User: A tryptophan on a β-strand marks the site in question on a uracil-DNA glycosylase-like domain-containing protein from Micromonospora. How does this 94-residue minibinder meet it?

Target: MDLTSAARANRDTETVKAKLARLDEPHIAPISRLVEEIRVLVGHRELPYVDPTFGGVAAEVLFLSDTPSRTAATKSTLLSLDNDEATSAHVWEFYRAAGLARERCVHWTALPWLPADSRRRIERATVESALPWLARLIDLLPQLKLVVTMGEVARQAFSLYLFREDARLVPWLAVAPPTGRTRTASPLLWNDIERAFDVAARVAAPERGRP

Starting binder: MLSREEVKEIVLEIAREFGFDEELVEEIFDSLKPVSSIEFSEDGDFKDYVTVSREEFRDSTAKFSGFFDSDTLYILFKDEDGKLYARELRRRRR

Folding the sequences together gives this model.
């Protein structure tokens, strides 16, 4: 199946199975190991692996969302724009419209697991407890040129990260999450998301392929 | 790690795309002079940042980044001691 030809490719269980078989490939294996470490610490609850069709440690752009979606955490077990849900389909279309190469990008979440009660506000202390994992993820990205936070928890997490002594200073865009709620509530916020993907595509452009 | 010029190019892309004053961005990077320290609020909201003032930096110690938050671009940099500075720009009316 051509993974770039339509949104929601992870609806197909054979597609997901094929991706899960690739979690030990060199570009993604260090990130898969980080995920496995977190899963052990939090009791293997609803925490997805990272889709190996993305750039892994070669990524030039990091997209940071608040938390995994329920689909990512409990159905596909992959953090992926190919998941069978509206938000992922929106991200799929933003990649397509911008001409953004997924191989130059990686997705992560400020809180790596799905909270038990999605209606509760995520406390700062919870965000702070996950900062070491965000810092380790960023340390795995030597080619990183741009961070795009998509949500208030992600924005808070990256803000707090910048005050670490070991923090890397990289260009950063903060936008609203690409959810249907954002789209309905504000065309201006939606347009800013689209523009952020356009900037990401230019930053990640294959200019002579220099690492 | 990104060079100073690579960061500048990315921040200019942000400024161009979101409608910030590119000449002012250039001036900030050309000055290499941070102006004050920043402290985040407990909630991590950049709107509580300390105002920027002028200071002179050495090229080898300055690191820059950009941050966009609604109508505001923050250009962030650290000195050799790890102290974080910001310069704030407002987006023009759309």
């Amino acid at each position: 199946m051509d993974l770039t030809s339509a949104a929601r490719a992870n609806r197909d269980t054979e597609t997901v199975k094929a991706k899960l078989a690739r979690l030990d490939e060199p570009h993604i294996a260090p990130i898969s190991r980080l995920v496995e470490e977190i899963r052990v610490l939090v009791g293997h609850r609803e925490l997805p692996y990272v889709d190996p069709t993305f750039g892994g440690v070669a990524a030039e752009v990091l997209f940071l969302s608040d938390t995994p979606s329920r689909t990512a955490a409990t159905k596909s077990t992959l953090l992926s724009l190919d998941n069978d849900e509206a938000t992922s389909a929106h991200v799929w279309e933003f990649y397509r419209a911008a001409g953004l190469a997924r191989e130059r990008c990686v997705h992560w979440t400020a809180l790596p697991w799905l909270p038990a009660d999605s209606r509760r506000r995520i406390e700062r202390a919870t965000v702070e407890s996950a900062l070491p994992w965000l810092a380790r993820l960023i340390d795995l990205l030597p080619q990183l040129k741009l961070v795009v936070t998509m949500g208030e928890v992600a924005r808070q997490a990256f803000s707090l990260y910048l005050f670490r002594e070991d923090a890397r200073l990289v260009p950063w865009l903060a936008v609203a999450p690409p959810t249907g709620r954002t789209r309905t509530a504000s065309p201006l916020l939606w347009n800013d998301i689209e523009r952020a993907f356009d900037v990401a595509a230019r930053v990640a452009a294959p200019e002579r392929g220099r690492p | 790690m990104l060079s100073r010029e690579e960061v500048k190019e990315i921040v200019l892309e942000i400024a161009r795309e979101f409608g910030f004053d590119e000449e002012l961005v250039e001036e900030i990077f050309d000055s290499l002079k941070p102006v004050s320290s920043i402290e985040f609020s407990e909630d991590g909201d950049f709107k509580d940042y300390v105002t920027v003032s002028r200071e002179e930096f050495r090229d080898s110690t300055a690191k820059f980044s950009g941050f966009f938050d609604s109508d505001t671009l923050y250009i962030l940099f650290k000195d050799e001691d790890g102290k974080l500075y910001a310069r704030e720009l407002r987006r023009r009316r759309r």

Expert: The structures here are computed, and every effect on binding is a judgment drawn from a model's rating of the interface, not a measurement. The binder's third strand pairs, backbone to backbone, with target W172 and A174. Its first helix lies against target P171, L173 and the helix carrying R195 and R202, while a binder loop reaches target S159 and F163.

User: What does G66F do?

Expert: It is predicted to weaken binding. Binder G66, in the third strand, hydrogen-bonds to the backbone of target W172. Phenylalanine loses that bond and only grazes the target strand, the binder shifts, and its D45 loses a salt bridge with target R155. The ring probably has no room where the backbones meet, so glycine stays.

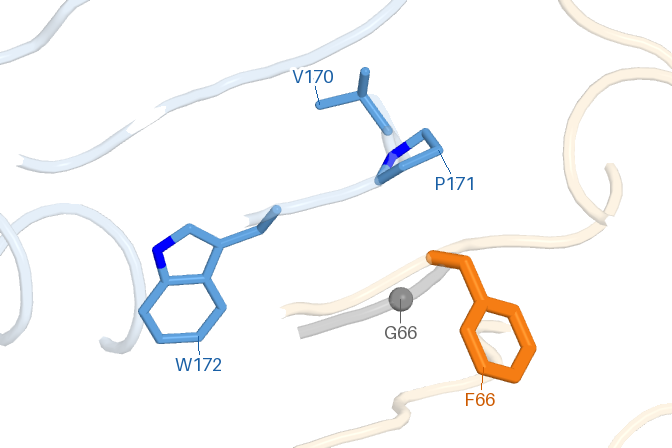
Binder G66F by target V170, P171 and W172, with the old side chain gray, the new one orange and target residues blue. These views use one predicted model apiece and draw its polar contacts as dashes; only those that persist from model to model count as bonds in the text.

User: And the mutant L2R/F67L?

Expert: Predicted affinity falls sharply, and neither substitution is kept. Binder L2, in the opening loop, rests against target K145 and P171, while binder F67 pairs with and packs against target W172. The mutant cannot be placed reliably, so its contacts are unknown. Charge repulsion near the lysine or loss of aromatic packing could be responsible.

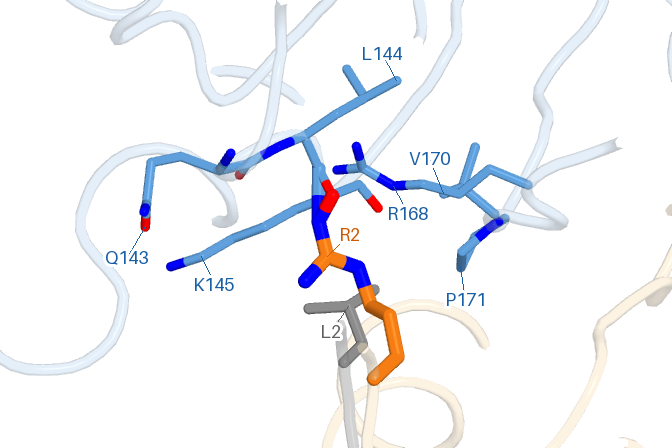
Binder L2R with target residues including K145, R168 and P171.

User: How about D69Y?

Expert: This is predicted to strengthen binding. Binder D69, in the third strand, forms a salt bridge with target R155. Tyrosine instead lies against both R155 and target A174, and binder E13 gains packing with target R202. A ring covering the arginine may be worth more here than a charge pair competing with water. This mutant becomes the working design, against which new substitutions are compared.

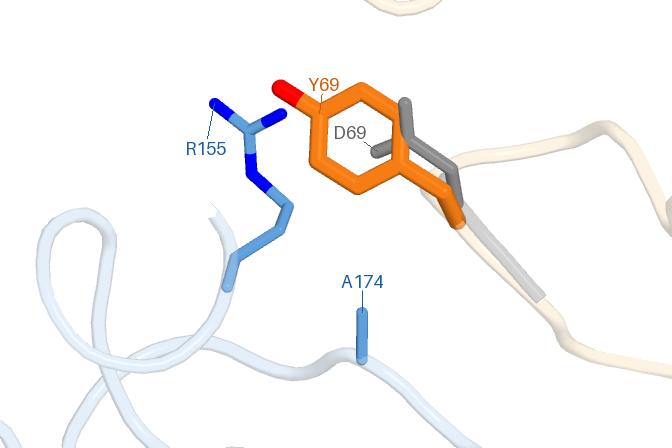
Binder D69Y beside target R155 and A174.

User: What happens with E17K/R91G?

Expert: The pair is predicted to be very harmful and is dropped. Binder E17, in the first helix, forms salt bridges with target R195 and R202; lysine loses them, though it touches target D198 and V199. Glycine removes the bridge from binder loop residue R91 to target D192. The binder shifts, and its G66 and F68 lose their backbone bonds to target W172. Lost charge pairing is a likely cause, but neither substitution is isolated.

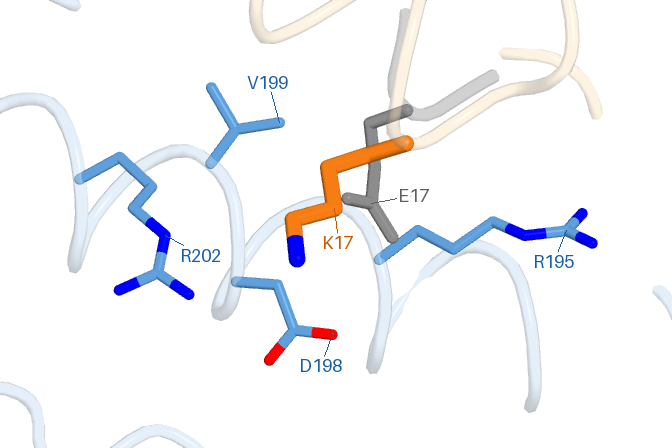
Binder E17K among target R195, D198, V199 and R202.

User: What about F64I?

Expert: Predicted affinity rises, and the working design takes on I64. Either side chain at this third-strand position only brushes target L169. Binder S65 loses a hydrogen bond to the backbone of target V170, and binder K78 stops packing against L169, so the contacts do not explain the gain.

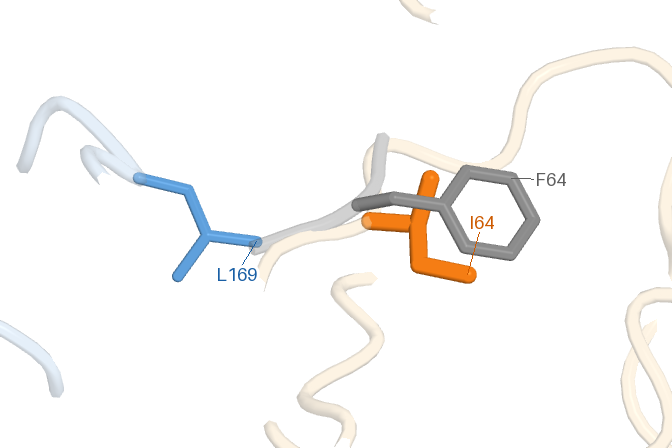
Binder F64I near target L169.

User: And V11N?

Expert: It is predicted to be harmful, so valine stays. Both residues, in the first helix, make only glancing contact with target P171, and contacts elsewhere are both gained and lost. Asparagine is polar and a poor helix former, so the cost may lie within the binder's own fold.

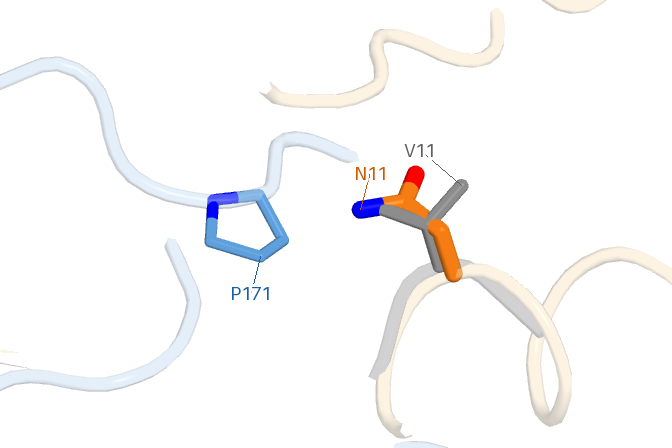
Binder V11N near target P171.

User: How does F18I fare?

Expert: It is predicted to weaken binding greatly. Binder F18 reaches from the first helix to target L173, D192, R195 and A196, spanning a strand and a helix. With isoleucine, no dependable bound arrangement emerges. The shorter, branched side chain presumably cannot fill that space, and F18 remains.

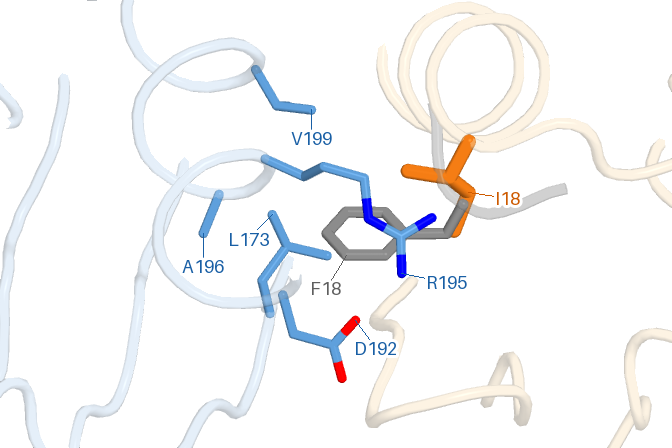
Binder F18I with target L173, D192, R195, A196 and V199.

User: What comes of S36Y/F40I?

Expert: Together they are predicted to be helpful, and both enter the working design. Binder position 36, in the first strand, has no consistent target contact either way. In the loop, binder F40 lies against target R124, L160 and F163, whereas isoleucine touches S159 and F163. The smaller residue may seat the loop better, though an indirect effect of the tyrosine is also possible.

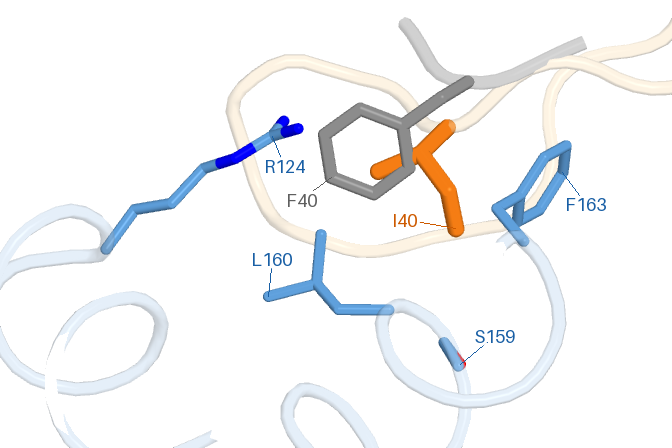
Binder F40I with target R124, S159, L160 and F163.

User: And I40Q/D43S?

Expert: Predicted affinity rises, and both loop substitutions carry forward. Binder Q40 keeps contact with target F163, adds L160, and hydrogen-bonds to the backbone of S159. Binder D43 only skims target R121 and Q156, while S43 bonds to Q156 through its backbone. Nearby, binder E42 and F46 gain backbone hydrogen bonds to target R124 and S159 respectively, and F46 packs against target L162. The whole loop seems to settle, with neither substitution separately creditable.

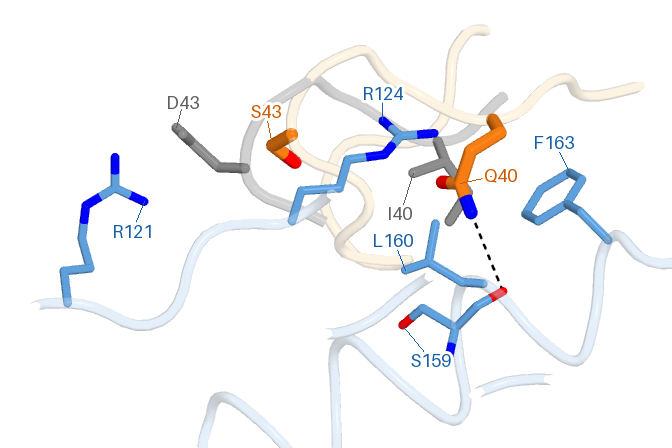
Binder I40Q/D43S with target R121, R124, S159, L160 and F163.

User: What does L84W do?

Expert: Predicted affinity is about unchanged, so the working design keeps leucine. Binder L84, in the fifth strand, touches target F163, and tryptophan extends to L162 and L169 too. However, binder I38, F67 and L76 lose packing with target F163, A174 and L169 respectively, which may cancel the gain.

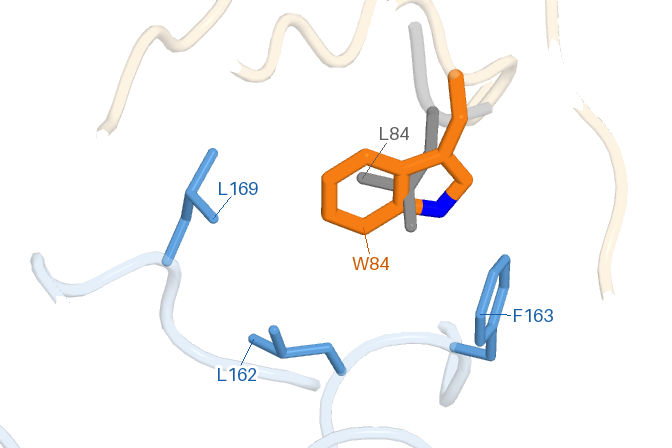
Binder L84W beside target L162, F163 and L169.

User: How about I38T/F68Y?

Expert: This mutant is predicted to weaken binding and is set aside. Binder position 38, in the first strand, touches target F163 either way. Like F68, binder Y68 pairs with target W172 and A174 and packs against L173, but it also contacts and hydrogen-bonds to D192. Meanwhile binder F18 loses target A196, and binder K78 loses its bond to the backbone of target A167. The tyrosine hydroxyl may crowd F18, or threonine may suit the hydrophobic patch less well.

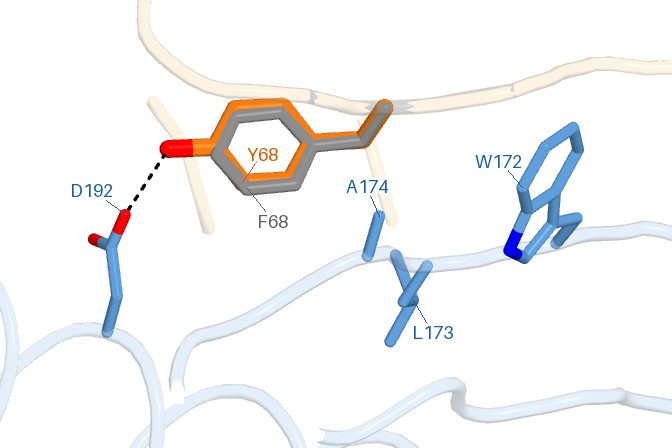
Binder F68Y with target W172, L173, A174 and D192.

User: And F68I?

Expert: Predicted affinity falls, so F68 stays. Isoleucine preserves the strand pairing and the contact with target L173, but neighboring binder F67 loses its packing against target A174. A flat phenyl ring may fit this spot more closely than a branched chain.

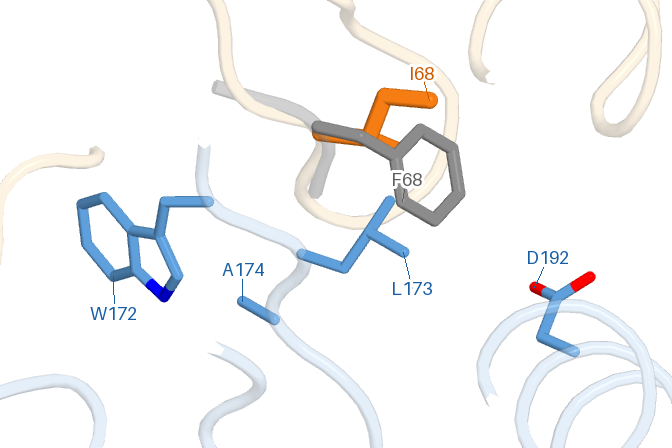
Binder F68I with target W172, L173, A174 and D192.

User: What about F77M?

Expert: It is predicted to be harmless but no real help, and is not adopted. Both residues, in the fourth strand, scarcely reach target L169, suggesting little role at the interface. Binder R94 moves away from the like charge of target R195 without evident benefit.

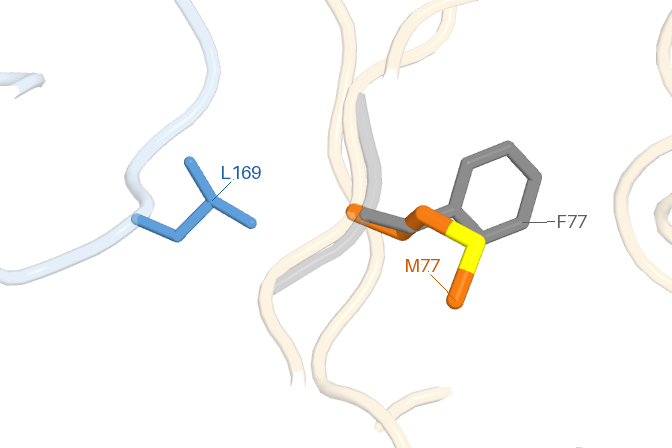
Binder F77M near target L169.

User: What happens with S41E?

Expert: Predicted affinity drops steeply, and serine is retained. Either residue in this binder loop hydrogen-bonds through its backbone to target R124, so the contacts do not account for the drop. Another acid beside binder E42 and D45 might unsettle the loop.

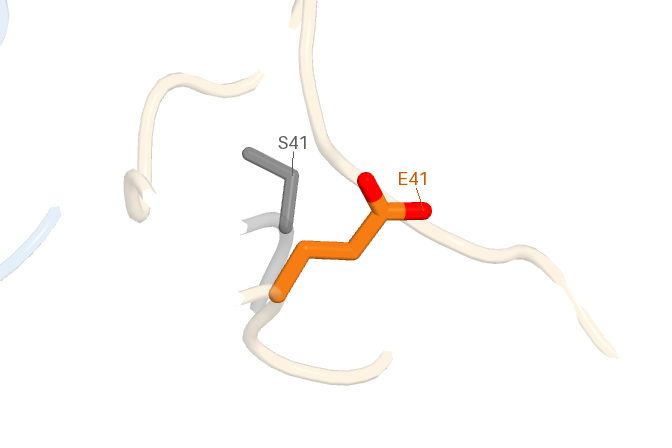
Binder S41E, with no target residue close enough to be drawn.

User: How does S65Y/F68W fare?

Expert: It is predicted to be very harmful, and the working design stands. Binder position 65, in the third strand, touches target L169 either way. Binder W68 keeps the backbone bond to target W172 but loses the one to A174, and packs against R155 and A174 instead of L173. Binder F46 loses target L162 and F163, and binder Y69 loses target A174. Tryptophan is probably too large here, although Y65 may contribute.

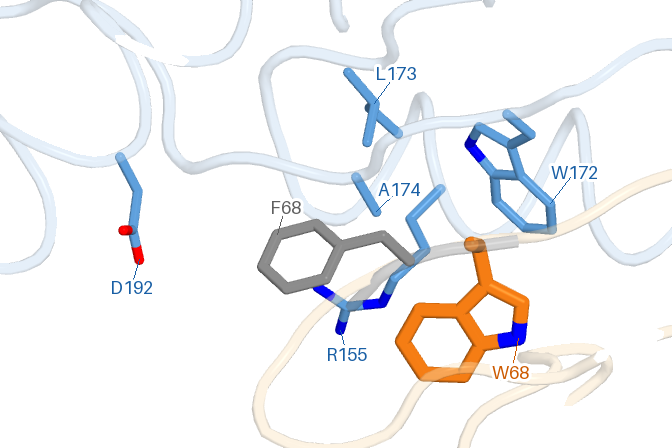
Binder F68W with target R155, W172, L173, A174 and D192.

User: Which design is best overall?

Expert: The working design carrying S36Y/F40Q/D43S/F64I/D69Y, whose predicted binding is far better than that of the start.

Final binder: MLSREEVKEIVLEIAREFGFDEELVEEIFDSLKPVYSIEQSESGDFKDYVTVSREEFRDSTAKISGFFYSDTLYILFKDEDGKLYARELRRRRR

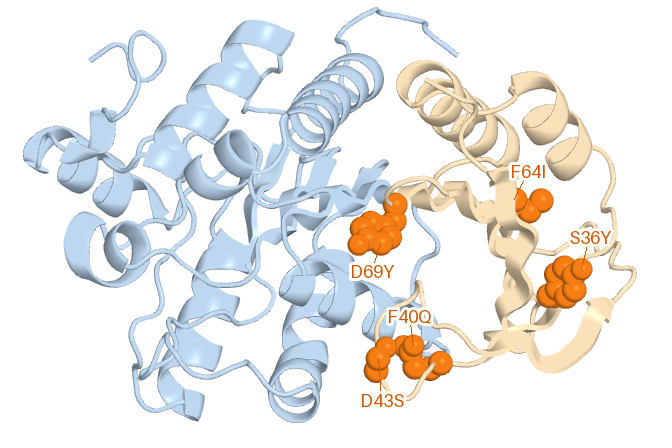
The final complex, with the target pale blue, the binder pale orange and side chains that differ from the start as orange spheres.

User: So what does this target want from a binder?

Expert: The predictions favor a strand paired with target W172 and A174, with glycine at binder position 66, phenylalanine at 68 and tyrosine at 69 against target R155. They favor binder F18 between target L173 and the adjoining helix. Judging from paired substitutions, they also favor hydrophobic residues at binder positions 2 and 67, an acid at 17 facing target R202, and a base at 91 facing target D192. Along target Q156 to F163, they favor a binder loop combining hydrogen bonds from Q40 and S43 with packing from F46. They disfavor bulk at binder position 66, isoleucine at 18 or 68, asparagine at 11, glutamate at 41 and, less certainly, larger aromatics at 68.